The target is a DUF551 domain-containing protein from Morganellaceae.

Target sequence: MQGTNWVKVSEGLPKDYMVVLTKNNGAIVRAIFIHDEEKNPTFIHFSRNGKRRILGDVTEWYSPINARG

Starting antibody Fv, numbered sequentially along each chain: VH: QVQLVQSGAEVKKPGASVKVSCKASGYTDTRAYVHWVRQAPGQGLEWMGRIFILFGEIKYAPRLQDRVTMTRDTSTSTVYMELSSLRSEDTAVYYCARVDTQPDSLEWVWGQGTTVTVSS VL: DVVMTQSPLSLPVTLGQPASISCKSSQSLLRSDGYNSLNWFQQRPGQSPRRLIYKASNRLSGVPDRFSGSGSGTDFTLKISRVEAEDVGVYYCMQNLQDPYTFGQGTRLEIK

Co-folded model of the target and the binder:
């Protein structure tokens, strides 16, 4: 098994528009990463009903796309 | 380089709804936020909410959230703001303002404003 | 909601003299990254607003360097080092630290 691609938010951020898994208050939540209009890092969760929420407490992220490489 | 053109002035009666459009010309990148801000006659500015065009993520000001609906039509580069159950205190100029997320300009590009008058 | 309070509300100034506008927030606007989420907008008579300053002290492109922003936490200031005729208008501070974004009441700058 290749090593884990979990990255601490303090050490690095995804590229804009990457779909990643996040650690958020002990749960793993899928999100899209962007920089918002003020260039703040932002993880957006897409809920089942199509609503979007900004995740507030992301500590780590994992890129399934990069894990294939 | 982006210009925003808003729909024309509206006169409405209390209890009606109004839908204001905001069309971007010359540039169609969906990686942008559009804010709605209103200004009652002789008064200051009130933020009504924002939409991120690409994902359709919306945030409404809590004071208005029961009456305001924001939508987008990416095929026409147009965003809409609809305010229902109109009252006389909703009389204002309604502005849209766009902020792109790609170039680091941080500039708010404003529409010309749409005057909405609510009178019985 | 974060309450933004400006003073003075009316500011008559002689051409070529400095002007200073105060903005106080009901909560700290200091972010964890050390920047303050405080903006200054200008609205000239009959025009749409224009963003002048972001993150308390950073001028947008095309804003003359006679405009400067300062302050941190809850106390912020916009200064114009030498007022020109084109500076007439209403100036608003706005916080964008948390939703809803909120504006100060505005300061009307007029030439005496």
């Amino acid at each position: 098994m290749q090593g884990t691609n979990w990255v601490k938010v303090s050490e690095g951020l995804p590229k804009d528009y990457m779909v990643v898994l996040t650690k958020n208050n002990g749960a793993i939540v899928r999100a899209i990463f962007i920089h918002d209009e003020e260039k703040n890092p932002t993880f957006i969760h897409f809920s089942r009903n199509g609503k979007r929420r900004i995740l507030g407490d992301v500590t780590e992220w994992y890129s399934p796309i990069n894990a294939r490489g | 380089q982006v210009q925003l053109v808003q729909s024309g002035a509206e006169v409405k009666k209390p209890g009606a709804s109004v839908k204001v459009s905001c069309k971007a010309s010359g540039y169609t990148d969906t990686r942008a936020y559009v804010h709605w801000v209103r200004q009652a006659p002789g008064q200051g500015l009130e933020w009504m909410g924002r939409i991120f065009i690409l994902f359709g993520e919306i945030k409404y000001a809590p004071r208005l959230q029961d009456r305001v609906t924001m939508t987008r039509d990416t095929s026409t580069s147009t965003v809409y703001m609809e305010l229902s159950s109109l009252r006389s205190e909703d009389t204002a100029v309604y502005y849209c303002a766009r902020v792109d997320t790609q170039p680091d300009s941080l500039e708010w590009v404003w529409g010309q404003g749409t005057t909405v008058t609510v009178s019985s | 909601d974060v309450v933004m309070t400006q003073s003075p509300l009316s500011l008559p100034v002689t051409l070529g003299q400095p002007a200073s506008i105060s903005c106080k927030s009901s909560q700290s606007l200091l972010r964890s990254d050390g920047y303050n989420s405080l903006n200054w907008f200008q609205q000239r008579p009959g025009q749409s607003p224009r963003r002048l300053i972001y993150k308390a002290s950073n001028r947008l492109s095309g804003v003359p360097d006679r405009f400067s922003g300062s302050g941190s936490g809850t106390d912020f200031t916009l200064k114009i080092s030498r007022v020109e005729a084109e500076d007439v208008g209403v100036y608003y501070c706005m916080q964008n630290l948390q939703d809803p974004y909120t504006f100060g009441q505005g300061t009307r700058l007029e030439i005496k």

All structures and binding outcomes described here are computational predictions, not measurements.

## Step 1: H:56, L:31 and L:33

The edits are G to D at position H:56, R to K at L:31 and D to T at L:33 (H: and L: mark the antibody's heavy and light chains; target residues have no prefix). The starting design has no reliable pose from which to read contacts.

The variant scores above it and is carried forward. H:D56 now grazes R52, L:K31 grazes N40, and L:T33 makes no lasting contact. These faint contacts do not explain the gain, and no single edit can be credited.

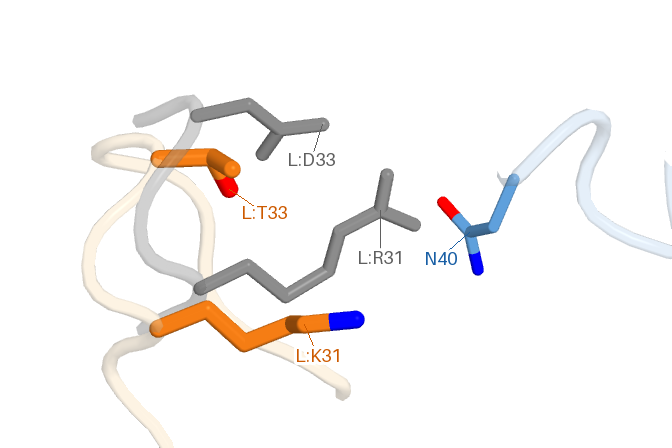
R to K at L:31 and D to T at L:33 with target N40, showing old side chains in gray, new ones in orange and the target in blue. Dashes in these pictures mark polar contacts in a single prediction; the text goes by what most predictions agree on, which may be fewer bonds.

## Step 2: H:50

R to I at position H:50 replaces a CDR-H2 arginine that only brushes E37. The result scores far below the best design so far, cannot be placed reliably, and is dropped. So light a contact hardly explains this; perhaps the short, branched isoleucine supports its neighbors poorly.

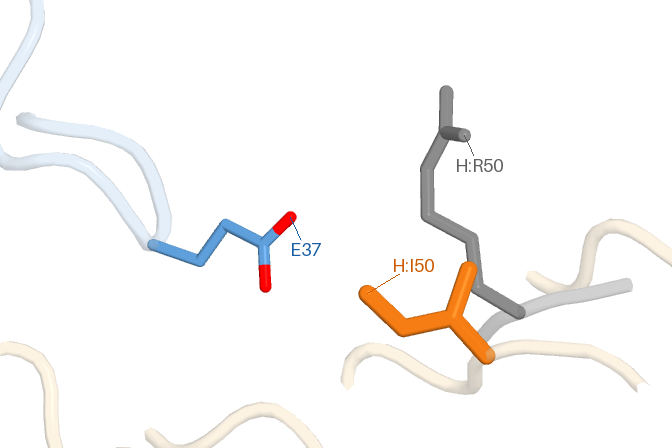
R to I at H:50, with target E37.

## Step 3: H:55 and H:102

F to H at position H:55 comes with Q to R at H:102. H:F55 rests against Y17, I32, I44 and F46 and makes a backbone hydrogen bond to R52; H:Q102 just reaches D16.

The pair is far inferior by the score and is discarded, with no dependable pose. Polar histidine probably suits that hydrophobic patch badly, though the arginine may share the blame.

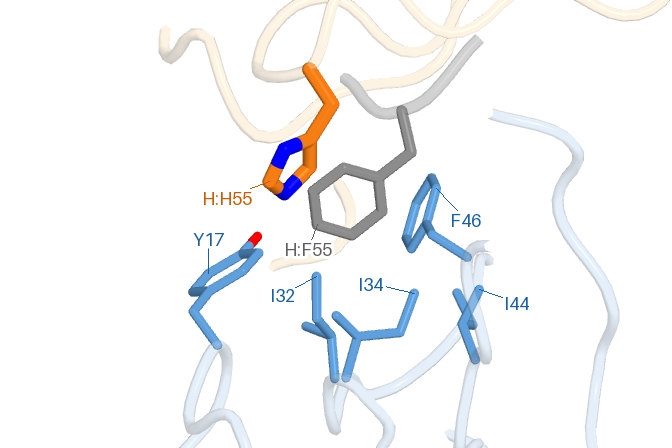
F to H at H:55, with target Y17, I32, I34, I44 and F46.

## Step 4: H:31 and L:96

This step combines R to G at position H:31 with N to L at L:96. H:R31 lies against Y17, and L:N96 lightly touches E38.

Scoring below the best design so far, the variant is set aside, its pose uncertain. Glycine leaves no side chain to cover Y17, and leucine brings a nonpolar group toward an acid; either could matter.

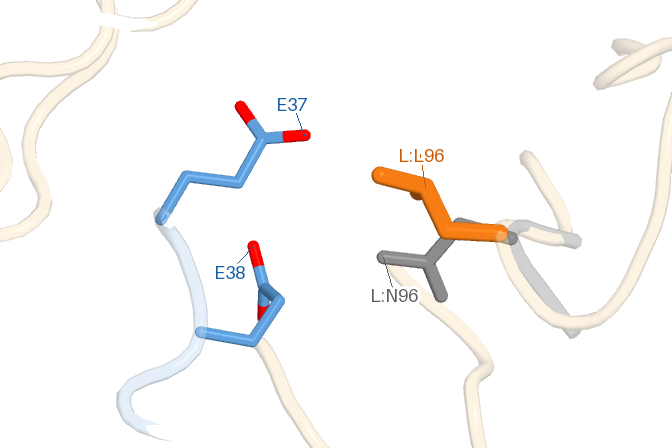
N to L at L:96, laid onto the earlier pose, with target E37 and E38.

## Step 5: H:35

H to S at position H:35 removes a CDR-H1 histidine that presses against E37 and hydrogen-bonds to it. The variant is inferior by the score, so histidine stays. No clear pose emerges. Serine can also hydrogen-bond, but is probably too short to reach.

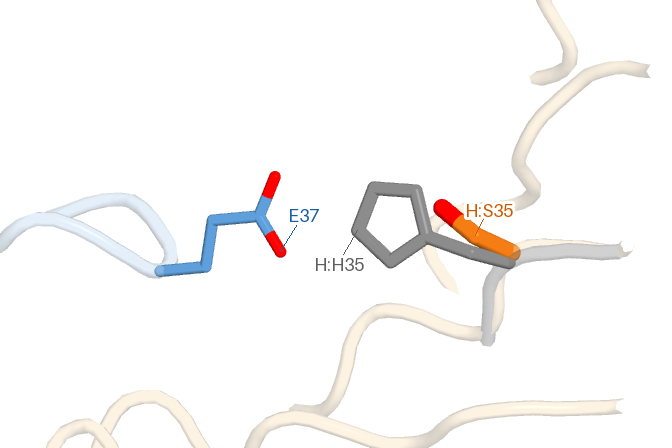
H to S at H:35, laid onto the earlier pose, with target E37.

## Step 6: H:54

L to K at position H:54 changes a CDR-H2 residue lying against Y17. It scores about level with the best design so far and is not adopted. Lysine contacts Y17 too, presumably because its hydrocarbon stem can stand in for leucine.

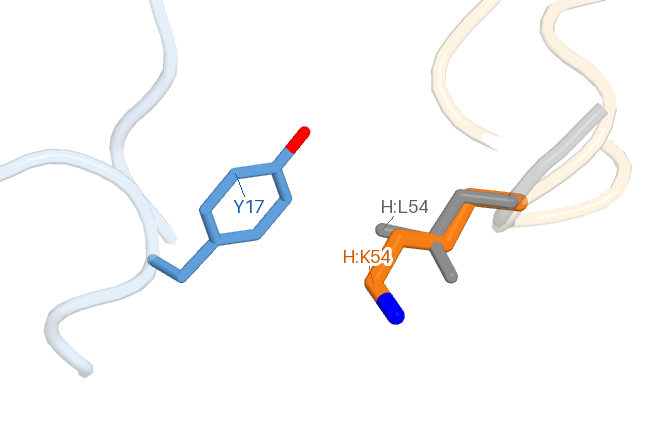
L to K at H:54, with target Y17.

## Step 7: H:33

Y to H at position H:33 shrinks a CDR-H1 ring that sits against D36 and E37. This scores far below the best design so far and is rejected. The pose becomes unreliable, suggesting that this acidic stretch needs tyrosine's broader surface.

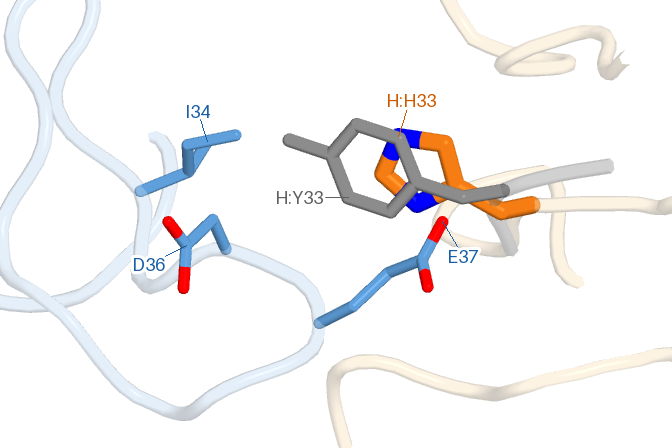
Y to H at H:33, with target I34, D36 and E37.

## Step 8: H:54 and H:106

L to K at position H:54 returns, alongside L to R at H:106 in CDR-H3. The leucines contact Y17 and E38, respectively.

The pair is superior by the score, and both edits are kept. H:K54 still meets Y17, while H:R106 lies along E38, forms a salt bridge with it and hydrogen-bonds to its backbone. Since the lysine alone changed little, the gain likely comes from giving E38 a positive partner.

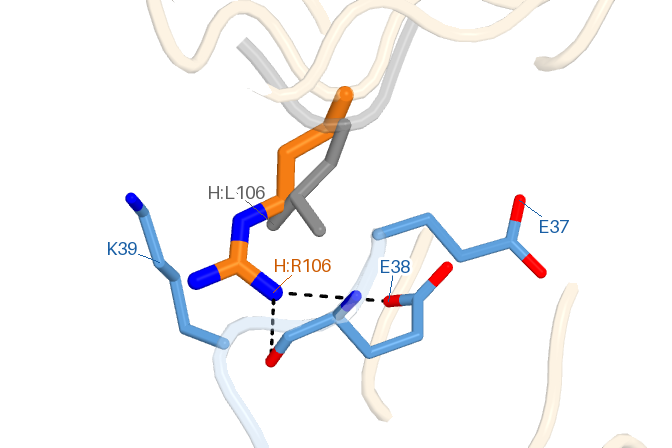
L to R at H:106, with target E37, E38 and K39.

## Step 9: H:57

E to D at position H:57 shortens a CDR-H2 side chain that leans on R52 and I54. The variant is far inferior by the score and is dropped, with no trustworthy pose. The charge is unchanged, so the likely problem is that aspartate offers less nonpolar surface for packing.

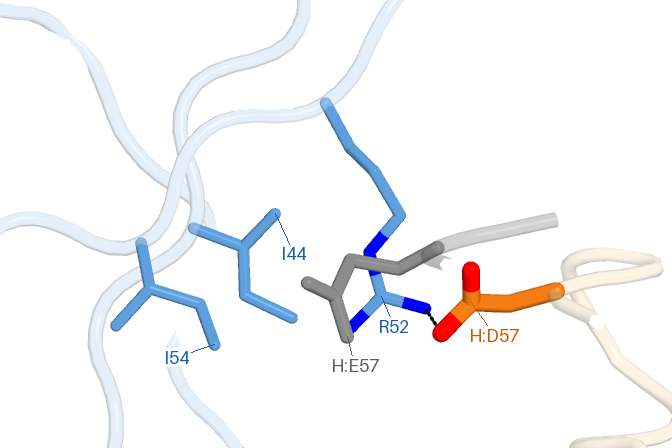
E to D at H:57, with target I44, R52 and I54.

## Step 10: H:55, H:57 and L:31

The edits are F to M at position H:55, E to R at H:57 and K to L at L:31. H:F55 contacts Y17, I32 and F46, with a backbone hydrogen bond to R52. H:E57 meets R52 and I54, and L:K31 skims N40.

The combination scores far below the best design so far and is abandoned. Its pose is unresolved. Losing the aromatic ring and placing a positive charge beside R52 are both plausible causes, but neither is isolated.

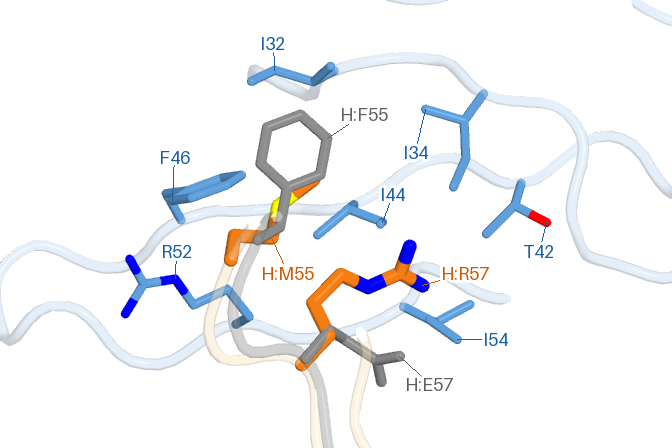
F to M at H:55 and E to R at H:57, laid onto the earlier pose, with target I32, I34, T42, I44, F46, R52 and I54.

## Step 11: H:57, H:104 and L:31

E to V at position H:57 joins D to E at H:104 and K to R at L:31. Beforehand, H:E57 contacts R52 and I54, H:D104 rests on K39, and L:K31 grazes N40.

The score is about unchanged, and the edits are not kept. All those contacts persist, and H:V57 adds I44. This supports the idea that packing matters more than negative charge at H:57.

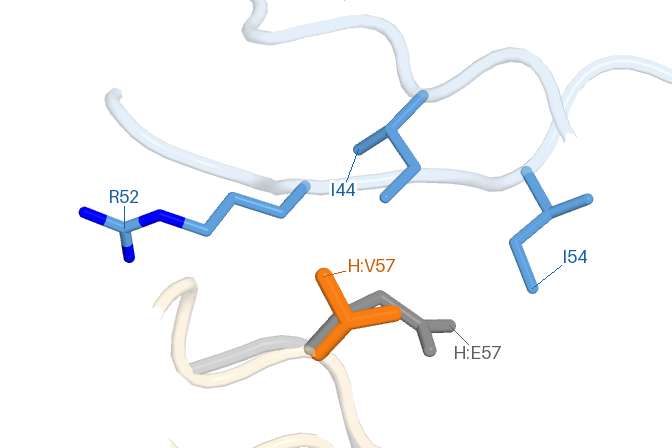
E to V at H:57, with target I44, R52 and I54.

## Step 12: H:104 and H:106

D to E at position H:104 now accompanies R to K at H:106. H:D104 touches K39, while H:R106 holds E38 by both side chain and backbone.

By the score, the pair is far inferior, and it is discarded without a reliable pose. H:E104 was tolerated in step 11, so suspicion falls on lysine, which keeps the charge but lacks arginine's flat, multiply hydrogen-bonding tip. The two edits could also interact.

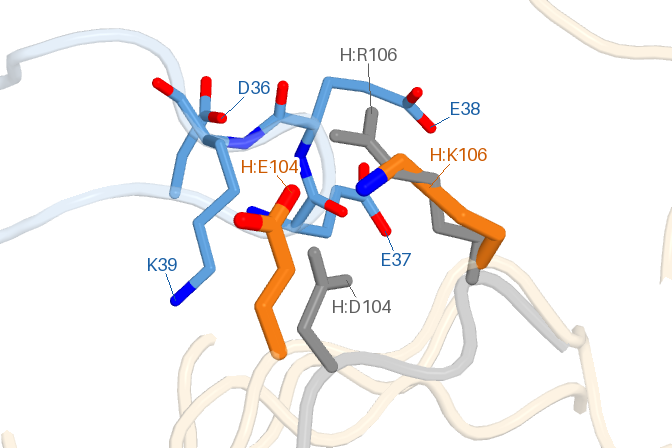
D to E at H:104 and R to K at H:106, laid onto the earlier pose, with target D36, E37, E38 and K39.

## Step 13: H:103

P to S at position H:103 alters a CDR-H3 residue with no persistent target contact. It scores above the best design so far and is adopted.

H:S103 makes a backbone hydrogen bond to K39, and H:D104 switches from packing against K39 to a salt bridge with it. Proline restricts the backbone and lacks an amide hydrogen, so replacing it probably lets the loop settle around this lysine.

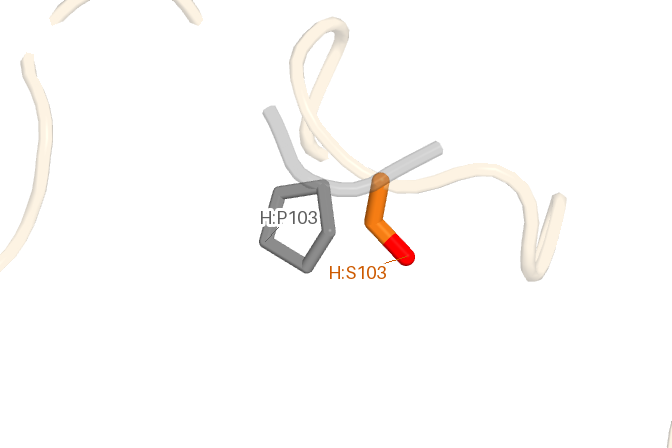
P to S at H:103, with no target residue close enough to draw.

## Step 14: H:50 and L:101

R to Y at position H:50 is paired with Y to N at L:101. H:R50 brushes E37 and I54, and L:Y101 hydrogen-bonds to E37.

The variant roughly ties with the best design so far and is not retained. H:Y50 grazes I54, L:N101 has no stable contact, and H:R106 gains packing against K39. Neither the charge at H:50 nor the bond from L:101 seems essential, although gains and losses may cancel.

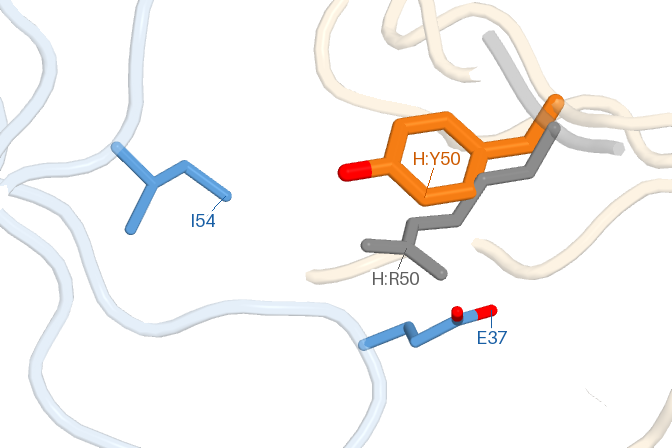
R to Y at H:50, with target E37 and I54.

## Step 15: L:99

D to A at position L:99 removes a CDR-L3 acid with no consistent target contact. The result is superior by the score and is carried forward.

Alanine makes no lasting contact either, and L:Y101 loses its hydrogen bond to E37, so the contacts do not explain the gain. Reduced repulsion from the acidic D36 to E38 stretch is one possibility.

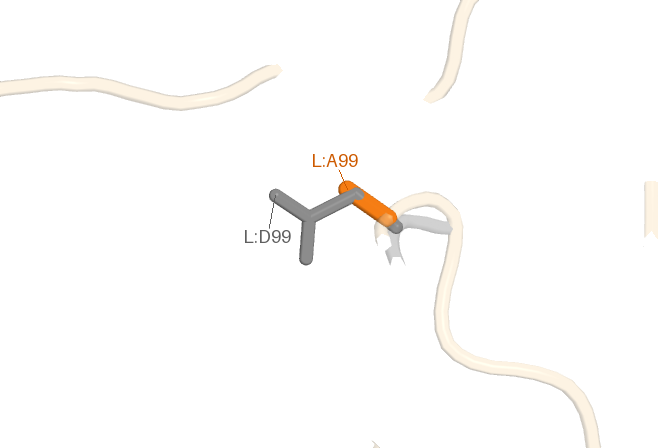
D to A at L:99, with no target residue close enough to draw.

## Step 16: H:55

F to W at position H:55 enlarges the ring that sits against Y17, I32 and F46, on a residue with a backbone hydrogen bond to R52. The variant scores far below the best design so far, so phenylalanine stays.

Tryptophan keeps those contacts and adds packing with I34, I44 and R52, but L:N96 loses a hydrogen bond to E38. The bulkier ring may shift the whole antibody: more contacts need not mean a better fit.

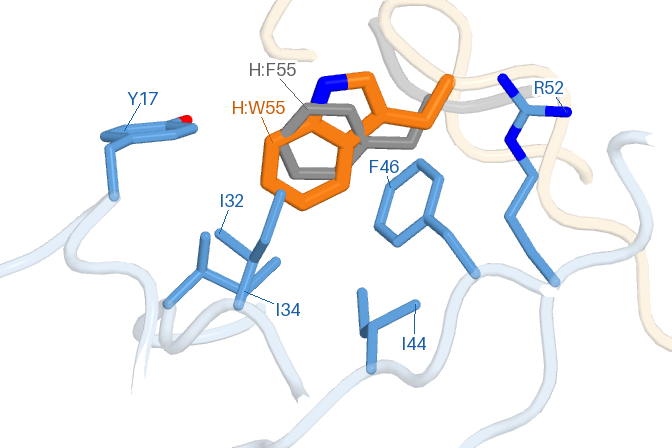
F to W at H:55, with target Y17, I32, I34, I44, F46 and R52.

## Step 17: H:99 and H:101

CDR-H3 receives V to Y at position H:99 and T to H at H:101. H:V99 sits against E37, and H:T101 makes a backbone hydrogen bond to K39.

The pair is far inferior by the score and is rejected. H:Y99 contacts E37 and bonds to its backbone. H:H101 hydrogen-bonds to Y17 and the backbone of target H35, and both it and H:F52 lie against Y17. However, H:101, H:S103 and H:D104 all lose their bonds to K39, and H:R106 ends up near that like charge. Losing the hold on K39 probably outweighs the new contacts.

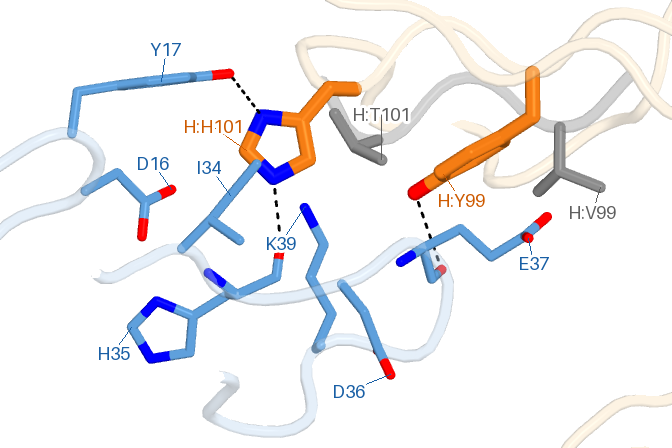
V to Y at H:99 and T to H at H:101, with target D16, Y17, I34, H35, D36, E37 and K39.

## Step 18: H:103

S to N at position H:103 changes a residue with a backbone hydrogen bond to K39. The two designs score about the same, and serine stays. Asparagine keeps the bond, suggesting that the backbone matters more here than the side chain.

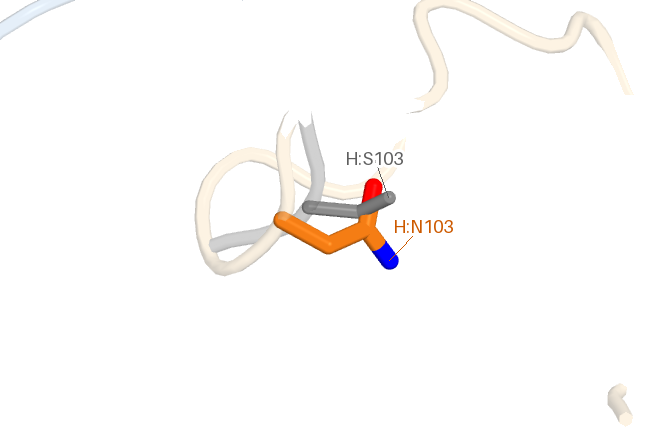
S to N at H:103, with no target residue close enough to draw.

## The final design

The best design overall comes from step 15 and scores far above the start, with a confidently predicted interface. It carries L to K at H:54, G to D at H:56, P to S at H:103, L to R at H:106, R to K at L:31, D to T at L:33 and D to A at L:99.

Final sequence: VH: QVQLVQSGAEVKKPGASVKVSCKASGYTDTRAYVHWVRQAPGQGLEWMGRIFIKFDEIKYAPRLQDRVTMTRDTSTSTVYMELSSLRSEDTAVYYCARVDTQSDSREWVWGQGTTVTVSS VL: DVVMTQSPLSLPVTLGQPASISCKSSQSLLKSTGYNSLNWFQQRPGQSPRRLIYKASNRLSGVPDRFSGSGSGTDFTLKISRVEAEDVGVYYCMQNLQAPYTFGQGTRLEIK

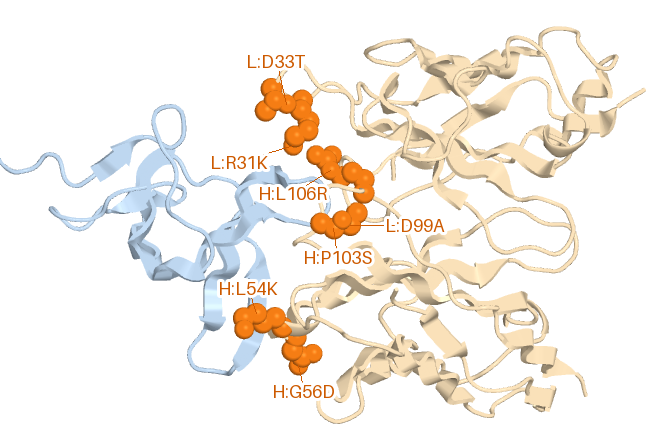
The final complex, with the target pale blue, the antibody pale orange and side chains that differ from the start as orange spheres.

## What this target wants

On the target's hydrophobic strands, the predictions favor phenylalanine at H:55 against Y17, I32 and F46. Around it, H:F52 covers I34, H:R31 and H:K54 lie against Y17, and H:57 needs enough nonpolar surface to meet R52 and I54.

At the acidic stretch, they favor H:Y33, H:H35 and H:V99 around E37, while E38 takes a salt bridge from framework residue L:R51 and a hydrogen bond from L:N96. Arginine is preferred at H:106, although its bonds to E38 are not among the final model's main contacts. For K39, they favor backbone hydrogen bonds from H:T101 and a small polar residue at H:103, plus an acid at H:104.

For better predicted binding, avoid shrinking H:Y33 or H:H35, replacing H:F55, or placing isoleucine at H:50, aspartate at H:57 or L:99, or proline at H:103. Be wary, too, of bulky rings at H:99 and H:101 together, which add contacts at the expense of those to K39.